Mutations in a helical minibinder directed at a bacterial peroxiredoxin

The target was a bacterial peroxiredoxin: MGFKRHATAHWEGNLETGQGRMSTPQSGLFDGTRYSFKTRFGDEKGSNPEELLAAAHAGCYSMALSFILQNAGHTAERIDTRADVQMEMSPGPHATGVHLTVSAKVPGISAEEFAGFAENAKENCVISKALGIPVTMDATFG

The starting design was a 64-residue minibinder: MSEGESESEYREMLDAMINLFERIVRRIDEMIAETDDPAMKAFMRAARWLVEEALDLLREMRES

This is the structural model for those sequences.
């Protein structure tokens, strides 16, 4: 039987000039820890290494959405991403799926436009493409 | 789980995650090599950097 771990990410602005924060609430390894295109990813250790996969995915997704919005001429005021990684321990520890829960505040677009950008970001997130496991998503505008 | 099993499972999980992140980095490098768009390359390098920072942390946790 598997188990789940999760992480969240928050992003503001365009890819290269924006900034984000990420958290791993279950372990506390990241607690609003700042990250950006040009700065270091978090600096604390934790007891749940699988949470780093969730954090990387949530962070990558948030950057992907910011990038896609920027290319369409929009700047997110806020993106919040939660990644829930499903883990299995047999035949050894491995990830079998990821569910993303995304919300964003983006001036100048409609909820329908946002849904399209969010889906595009899921399909084109570098980590989603690299994982080779199912990725599902719930996206909420506002 | 017993404390002994938990330590062994923790190390096994660390090893599995390190291996996964190393594979992700290799996959991203392949994607960068296949991409001609400079803006897309820059995005891929940012994602790669994020994964590499997490990988460095995992390695530090493994050596502790």
């Amino acid at each position: 039987m598997g188990f789940k771990r999760h992480a969240t990410a928050h992003w503001e602005g365009n890819l290269e000039t924006g900034q984000g924060r990420m958290s791993t609430p279950q372990s506390g390894l990241f607690d609003g820890t700042r990250y950006s295109f040009k700065t270091r990813f978090g600096d604390e250790k934790g007891s749940n290494p699988e949470e780093l996969l969730a954090a990387a995915h949530a962070g990558c997704y948030s950057m992907a959405l910011s990038f896609i919005l920027q290319n369409a001429g929009h700047t997110a005021e806020r993106i919040d991403t939660r990644a829930d990684v499903q883990m299995e321990m047999s035949p050894g520890p491995h990830a079998t799926g990821v569910h993303l829960t995304v919300s964003a505040k983006v001036p100048g677009i409609s909820a329908e436009e946002f849904a399209g950008f969010a889906e595009n970001a899921k399909e084109n997130c570098v980590i989603s493409k690299a994982l080779g496991i199912p990725v599902t998503m719930d996206a909420t505008f506002g | 789980m017993s404390e002994g099993e938990s330590e062994s499972e923790y190390r096994e999980m660390l090893d599995a995650m390190i291996n996964l992140f190393e594979r992700i980095v290799r996959r991203i490098d392949e994607m960068i090599a296949e991409t001609d768009d400079p803006a897309m390359k820059a995005f891929m390098r940012a994602a790669r950097w994020l994964v590499e920072e997490a990988l460095d942390l995992l390695r530090e946790m493994r050596e502790s």

The site was largely hydrophobic. The binder's first helix lay across target Pro93, Pro49, Leu53 and Ala130, while its second ran back from target Phe67 past Met63, Phe41 and Leu52. All structures and effects described here were computed, and none was measured experimentally. Mutations always refer to the binder, and each candidate was made from, and compared with, the best design so far.

The first candidate, p.Ile24Glu + p.Phe43Leu, ranked worse. Ile24 had rested on target Ala130, and Phe43 on target Leu15, Met63, Ala64, Phe67 and Val126. No reliable complex was obtained, but either a new charge or a smaller side chain could have disturbed this nonpolar packing.

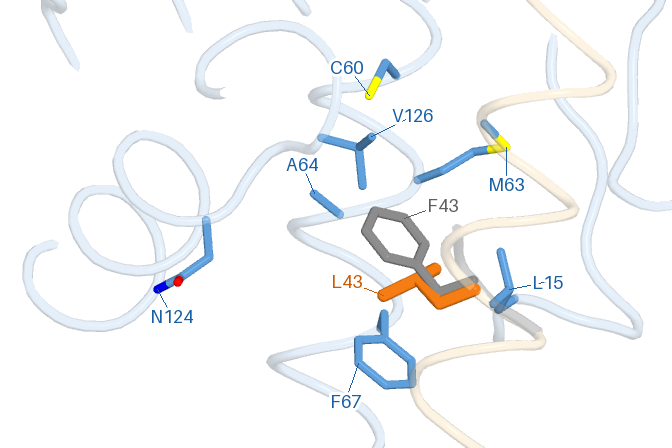
p.Phe43Leu, with the old side chain gray, the new one orange, and target residues including Met63, Phe67 and Val126 blue. Here and below, any dashes link polar atoms that lie close in one sampled model; the description keeps to bonds found in a majority of the models.

The calculation disfavored p.Leu14Val + p.Leu20Gln + p.Met31Tyr. Leu14 had contacted target Pro49, Leu20 target Leu53 and Leu131, and Met31 target Val126 and Lys129. The candidate's placement was uncertain, though a polar glutamine between two leucines was a plausible liability.

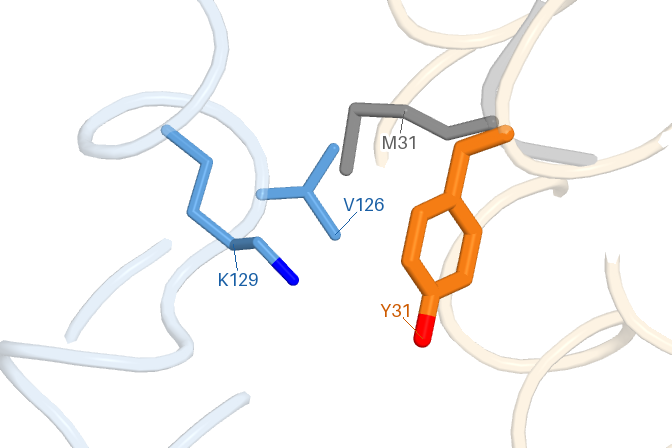
p.Met31Tyr beside target Val126 and Lys129.

For p.Glu12Ile + p.Ile28Val + p.Leu50Ile, the predicted effect was negative. Glu12 had met target Pro93, Ile28 target Val126, and Leu50 target Phe41 and Gly59. Even conservative replacements alter reach and branching, but without a dependable structure the cause remained unresolved.

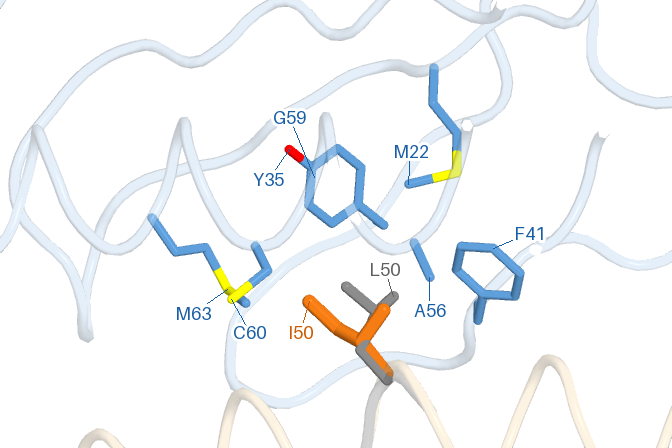
p.Leu50Ile among target Met22, Tyr35, Phe41 and Gly59.

The pair p.Phe21Asp + p.Leu50Phe was predicted to impair binding. Phe21 had covered target Leu52, Leu53 and Ala56, where burying a carboxylate would probably be costly. A ring at binder position 50 might also have crowded target Gly59, although the complex was too uncertain to tell.

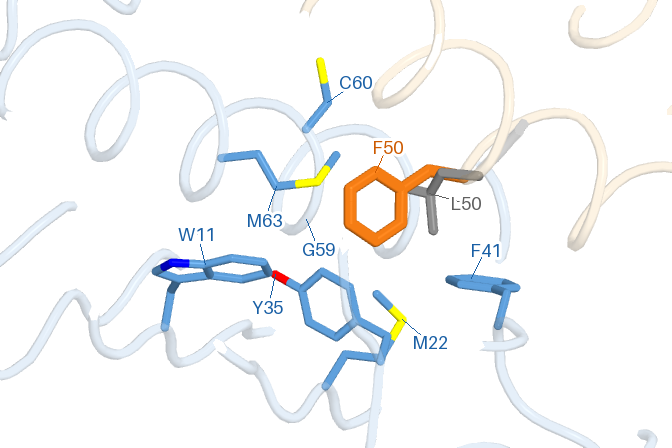
p.Leu50Phe with target Tyr35, Phe41, Gly59 and Met63.

The candidate p.Glu3Asn + p.Ala39Gly + p.Phe43Tyr ranked far better, and all three mutations were carried forward. Tyr43 lost the contact with target Leu15 but kept those with Met63, Ala64, Phe67 and Val126, and added a hydrogen bond to the Val126 backbone. Binder position 3 had no steady partner, and position 39 only grazed target Phe67 before and after. Binder Met31 gained target Ala130, while binder Ala47 loosened against Val126. A hydroxyl anchoring an already packed ring was the likeliest explanation, though it was not tested alone.

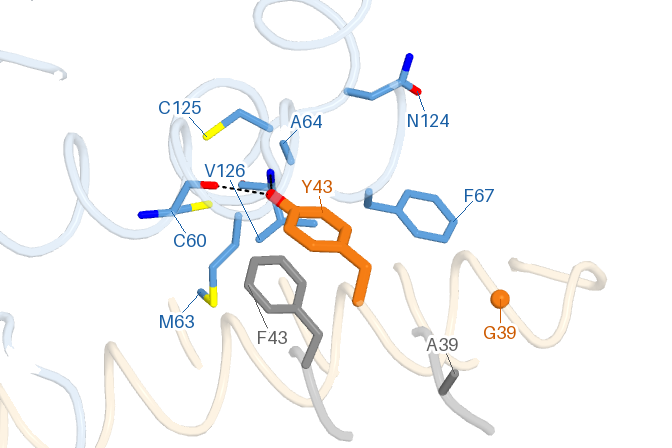
p.Phe43Tyr + p.Ala39Gly near target Cys60, Met63, Phe67 and Val126.

Introducing p.Asn3Ile + p.Leu57Lys was predicted to be strongly deleterious. Asn3 had made no lasting contact, whereas Leu57 had leaned on target Phe30 and Leu52. No trustworthy arrangement emerged, possibly because lysine brought a charge to that hydrophobic patch.

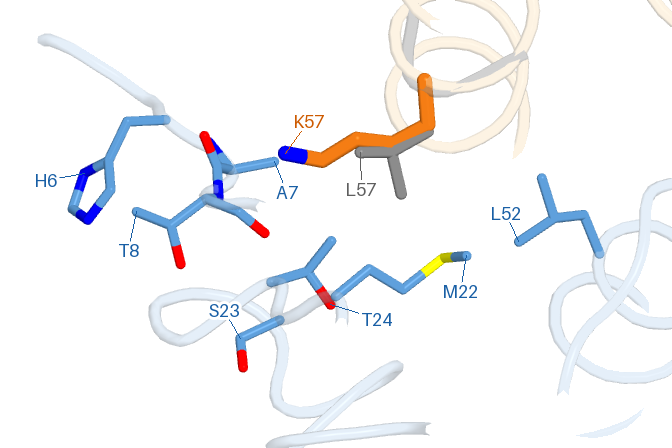
p.Leu57Lys near target Met22, Thr24 and Leu52.

On its own, p.Ala47Leu ranked far worse. Ala47 had sat just within reach of target Cys60, Met63 and Val126, and the leucine variant could not be placed reliably. Those light contacts apparently marked a narrow gap with no room for a branched side chain.

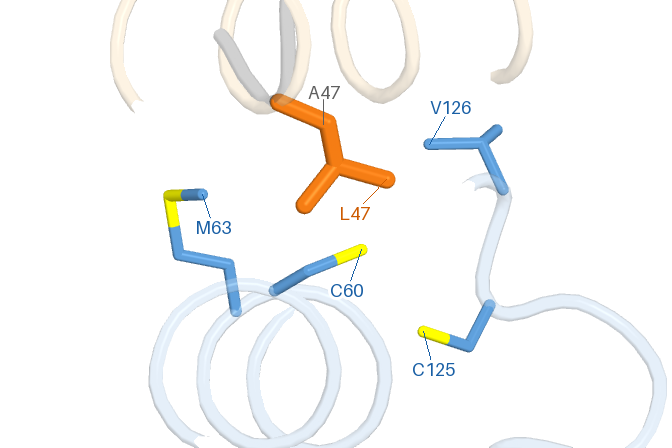
p.Ala47Leu facing target Cys60, Met63, Cys125 and Val126.

The predicted effect of p.Ser6Asp + p.Leu14Phe + p.Phe21Leu was negative. Position 6 stayed out of the interface, and Phe14 preserved the contact with target Pro49. Leu21, however, merely brushed target Leu53, where the ring had spanned Leu52, Leu53 and Ala56. Binder Tyr10, Met13 and Leu20 also lost contacts, although Ile24 gained target Leu131, suggesting a less well seated first helix.

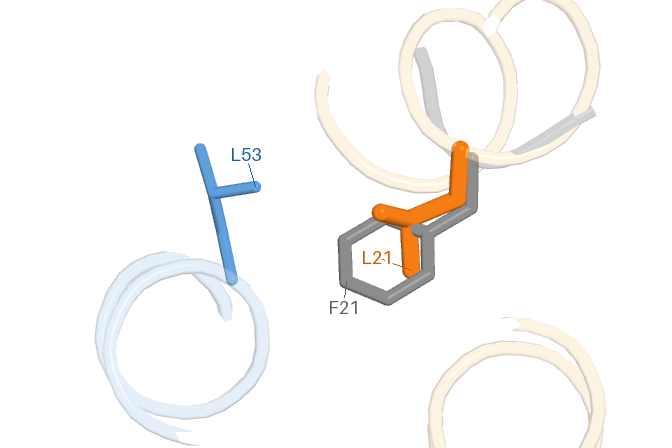
p.Phe21Leu next to target Leu53.

The combination p.Glu7Pro + p.Met31Trp was predicted to be neutral and was not retained. Trp31 met target Val126, Lys129 and Ala130 just as methionine had, so its bulk found no new partner, and position 7 remained unengaged. Binder Glu5 approached the like charge of target Glu50, and binder Phe21 and Met44 shed some packing, with no evident net cost.

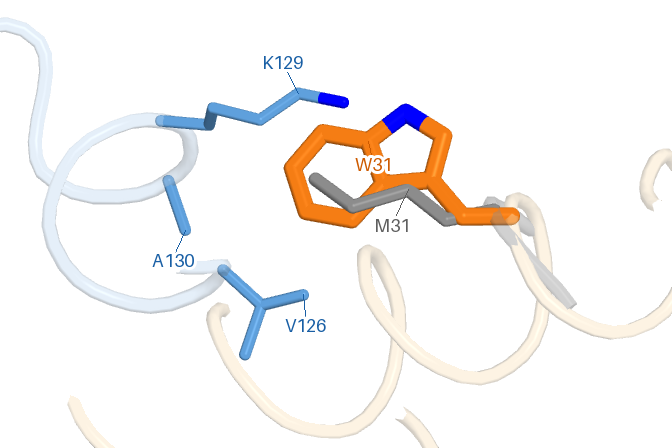
p.Met31Trp alongside target Val126, Lys129 and Ala130.

With p.Tyr10Glu + p.Leu58Ala, the design ranked worse. Both original side chains had pressed on target Pro49 and neither replacement did, while Ala58 scarcely reached target Leu52, which Leu58 had also covered. Contacts were gained and lost elsewhere, but uncovering the proline's nonpolar ring seemed the simplest explanation.

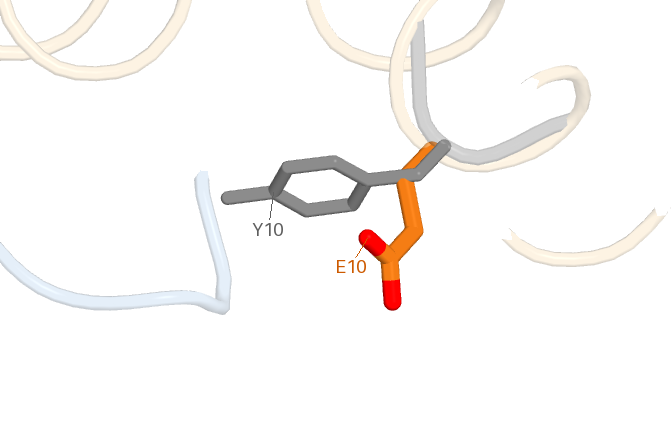
p.Tyr10Glu, with no target residue close enough to be drawn.

The calculation strongly disfavored p.Asn3Arg + p.Tyr43Trp + p.Ala47Leu. No convincing complex resulted. Tryptophan lacked the hydroxyl that presumably linked Tyr43 to the backbone of target Val126, but p.Ala47Leu had been very damaging alone, so the larger ring could not be judged separately.

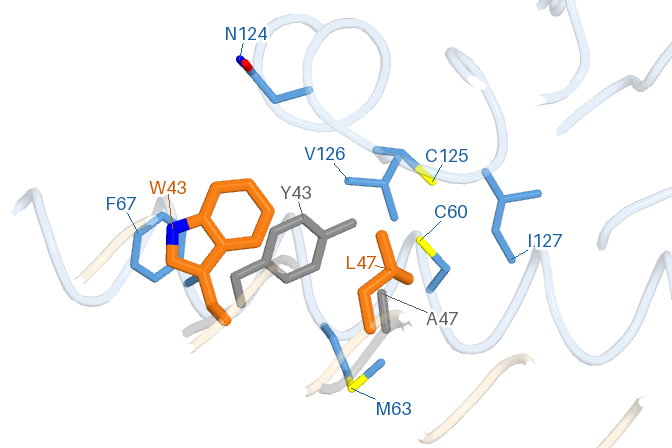
p.Tyr43Trp + p.Ala47Leu among target Cys60, Met63, Phe67 and Val126.

The pair p.Ser2His + p.Ala54Met was predicted to improve binding and gave the new best design so far. Ala54 had only skimmed target Leu52, whereas Met54 settled against Met22, Phe41, Leu52, Ala55 and Ala56 of the target. Binder Trp49 gained a hydrogen bond to the target Thr39 backbone, binder Leu50 exchanged target Ala56 for Met22 and Tyr35, and binder Val51 lost target Ile127. Since position 2 had no steady contact either way, the benefit probably came from flexible methionine filling a hydrophobic pocket.

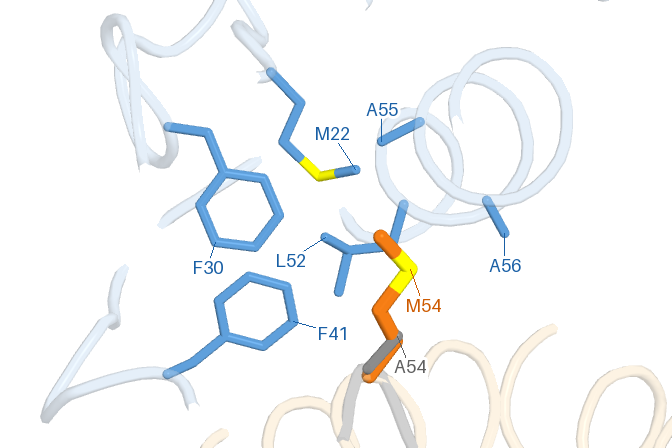
p.Ala54Met with target Met22, Phe41, Leu52, Ala55 and Ala56.

The candidate p.Phe21Leu + p.Ala42Tyr was predicted to be deleterious. Tyr42 added target Leu15 and Glu16 to alanine's contact with Phe37, but Leu21 kept only target Leu53, giving up Leu52 and Ala56. Binder Met17 and Ile24 gained packing, while the Trp49 hydrogen bond and the Leu50 contact to target Thr39 disappeared. The additions apparently did not offset the losses.

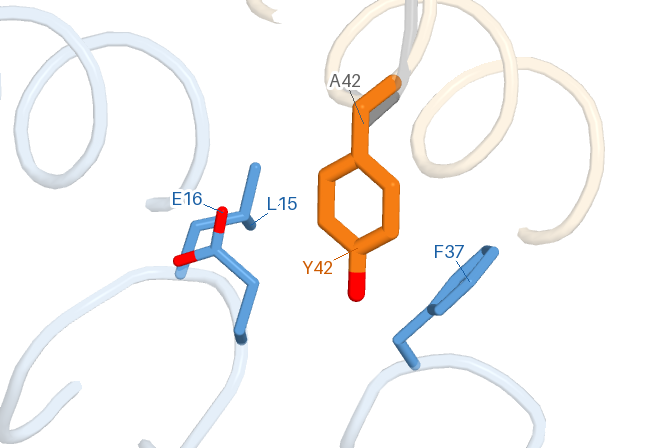
p.Ala42Tyr beside target Leu15, Glu16 and Phe37.

Combining p.Phe21Met + p.Arg27Leu + p.Ala42Phe had a large negative predicted effect. Arg27 had lain against target Ala130 and Ala42 against target Phe37, and the new contacts could not be established. Removal of the Phe21 ring from target Leu52, Leu53 and Ala56 was again a possible cause.

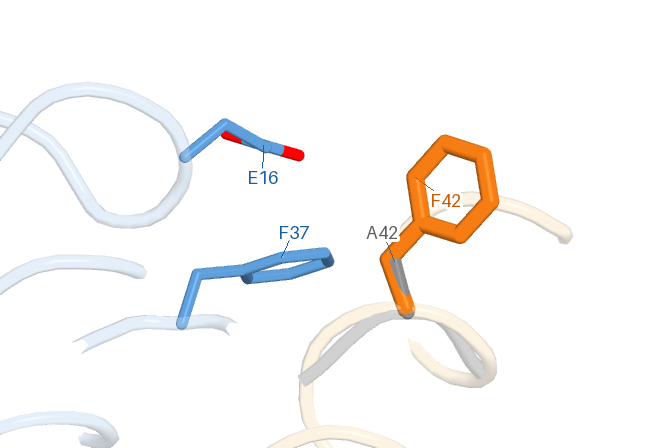
p.Ala42Phe near target Glu16 and Phe37.

The set p.Asp37Glu + p.Gly39Pro + p.Ala46Phe ranked far worse. Pro39 pressed more closely on target Phe67, Glu37 lost aspartate's faint contact with it, and position 46 switched from target Phe37 to Met63. Despite gains by binder Glu9 and Met17, Tyr43 lost its packing against target Cys60 and Phe67, and Phe21 lost target Ala56. Bulk on either side of Tyr43 may have unseated it.

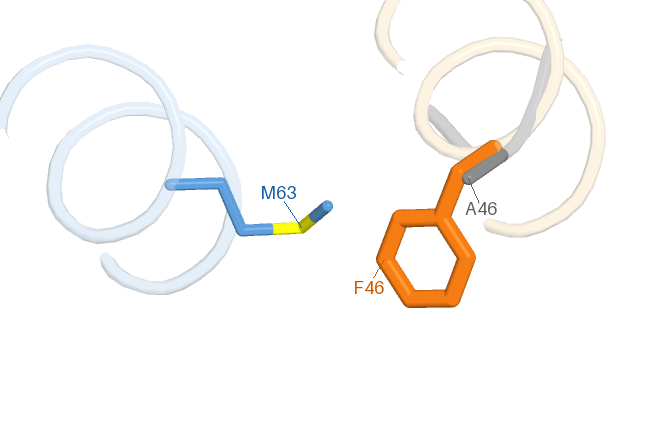
p.Ala46Phe next to target Met63.

The single mutation p.Met40Trp was favored by the calculation and was kept. Trp40 preserved methionine's contacts with target Phe67 and Asn124 and also reached Ile68. The broad indole ring probably covered this partly hydrophobic edge of the site more fully.

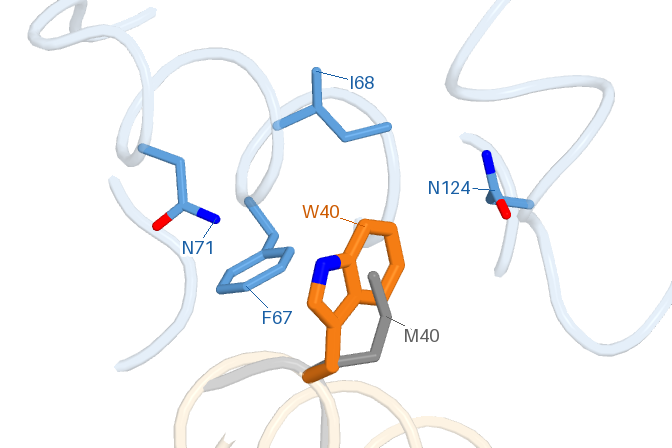
p.Met40Trp with target Phe67, Ile68, Asn71 and Asn124.

The candidate p.Ile24Glu + p.Tyr43Arg + p.Leu50Ile was predicted to impair binding severely. Tyr43 had by then been hydrogen bonded to the backbones of target Cys60 and Val126, Leu50 had nestled among target Met22, Tyr35, Thr39, Phe41, Gly59 and Met63, and Ile24 had touched target Ala130. The binding arrangement became uncertain, plausibly because charges and altered branching suited these surfaces poorly.

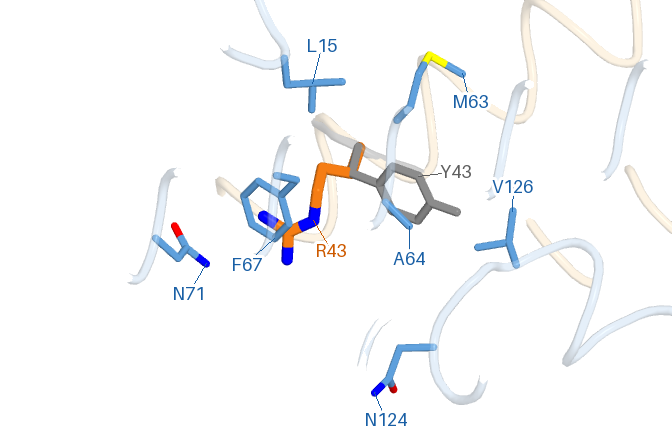
p.Tyr43Arg among target Met63, Ala64, Phe67 and Val126.

The best design overall carried p.Ser2His + p.Glu3Asn + p.Ala39Gly + p.Met40Trp + p.Phe43Tyr + p.Ala54Met. It ranked far better than the start, and its interface was predicted with confidence.

Its sequence was: MHNGESESEYREMLDAMINLFERIVRRIDEMIAETDDPGWKAYMRAARWLVEEMLDLLREMRES

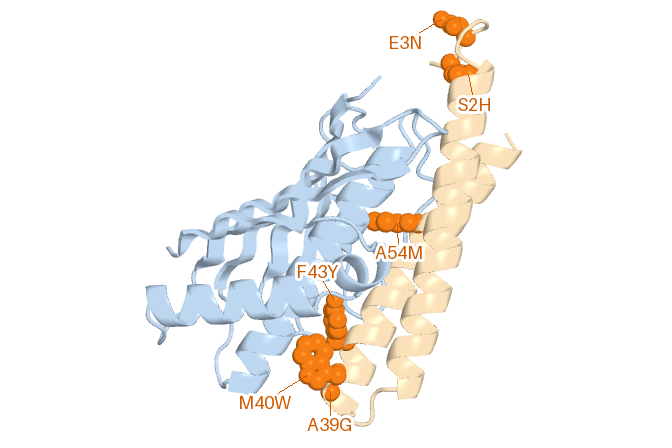
The whole final complex, with the target pale blue, the binder pale orange, and side chains differing from the start as orange spheres.

Taken together, the predictions favored a closely fitted hydrophobic face anchored by hydrogen bonds to the target backbone. On the binder's second helix, this meant tryptophan at 40 over target Phe67 and Ile68, tyrosine at 43 reaching target Cys60 and Val126, and methionine at 54 in the pocket by target Met22 and Phe41. Of these, only the tryptophan was tested alone. The favored designs also retained binder Phe21 over target Leu52, Leu53 and Ala56, binder Tyr10 and Leu58 around target Pro49, and leucines at binder positions 50 and 57.

The clearest change to avoid was replacing the small alanine at binder position 47 with leucine. Combined mutations also argued, less directly, against charges at 10, 21, 24, 43 and 57, loss of the ring at 21, and added bulk around Tyr43. Larger side chains were favored where they appeared to fill available space while leaving the existing anchors seated.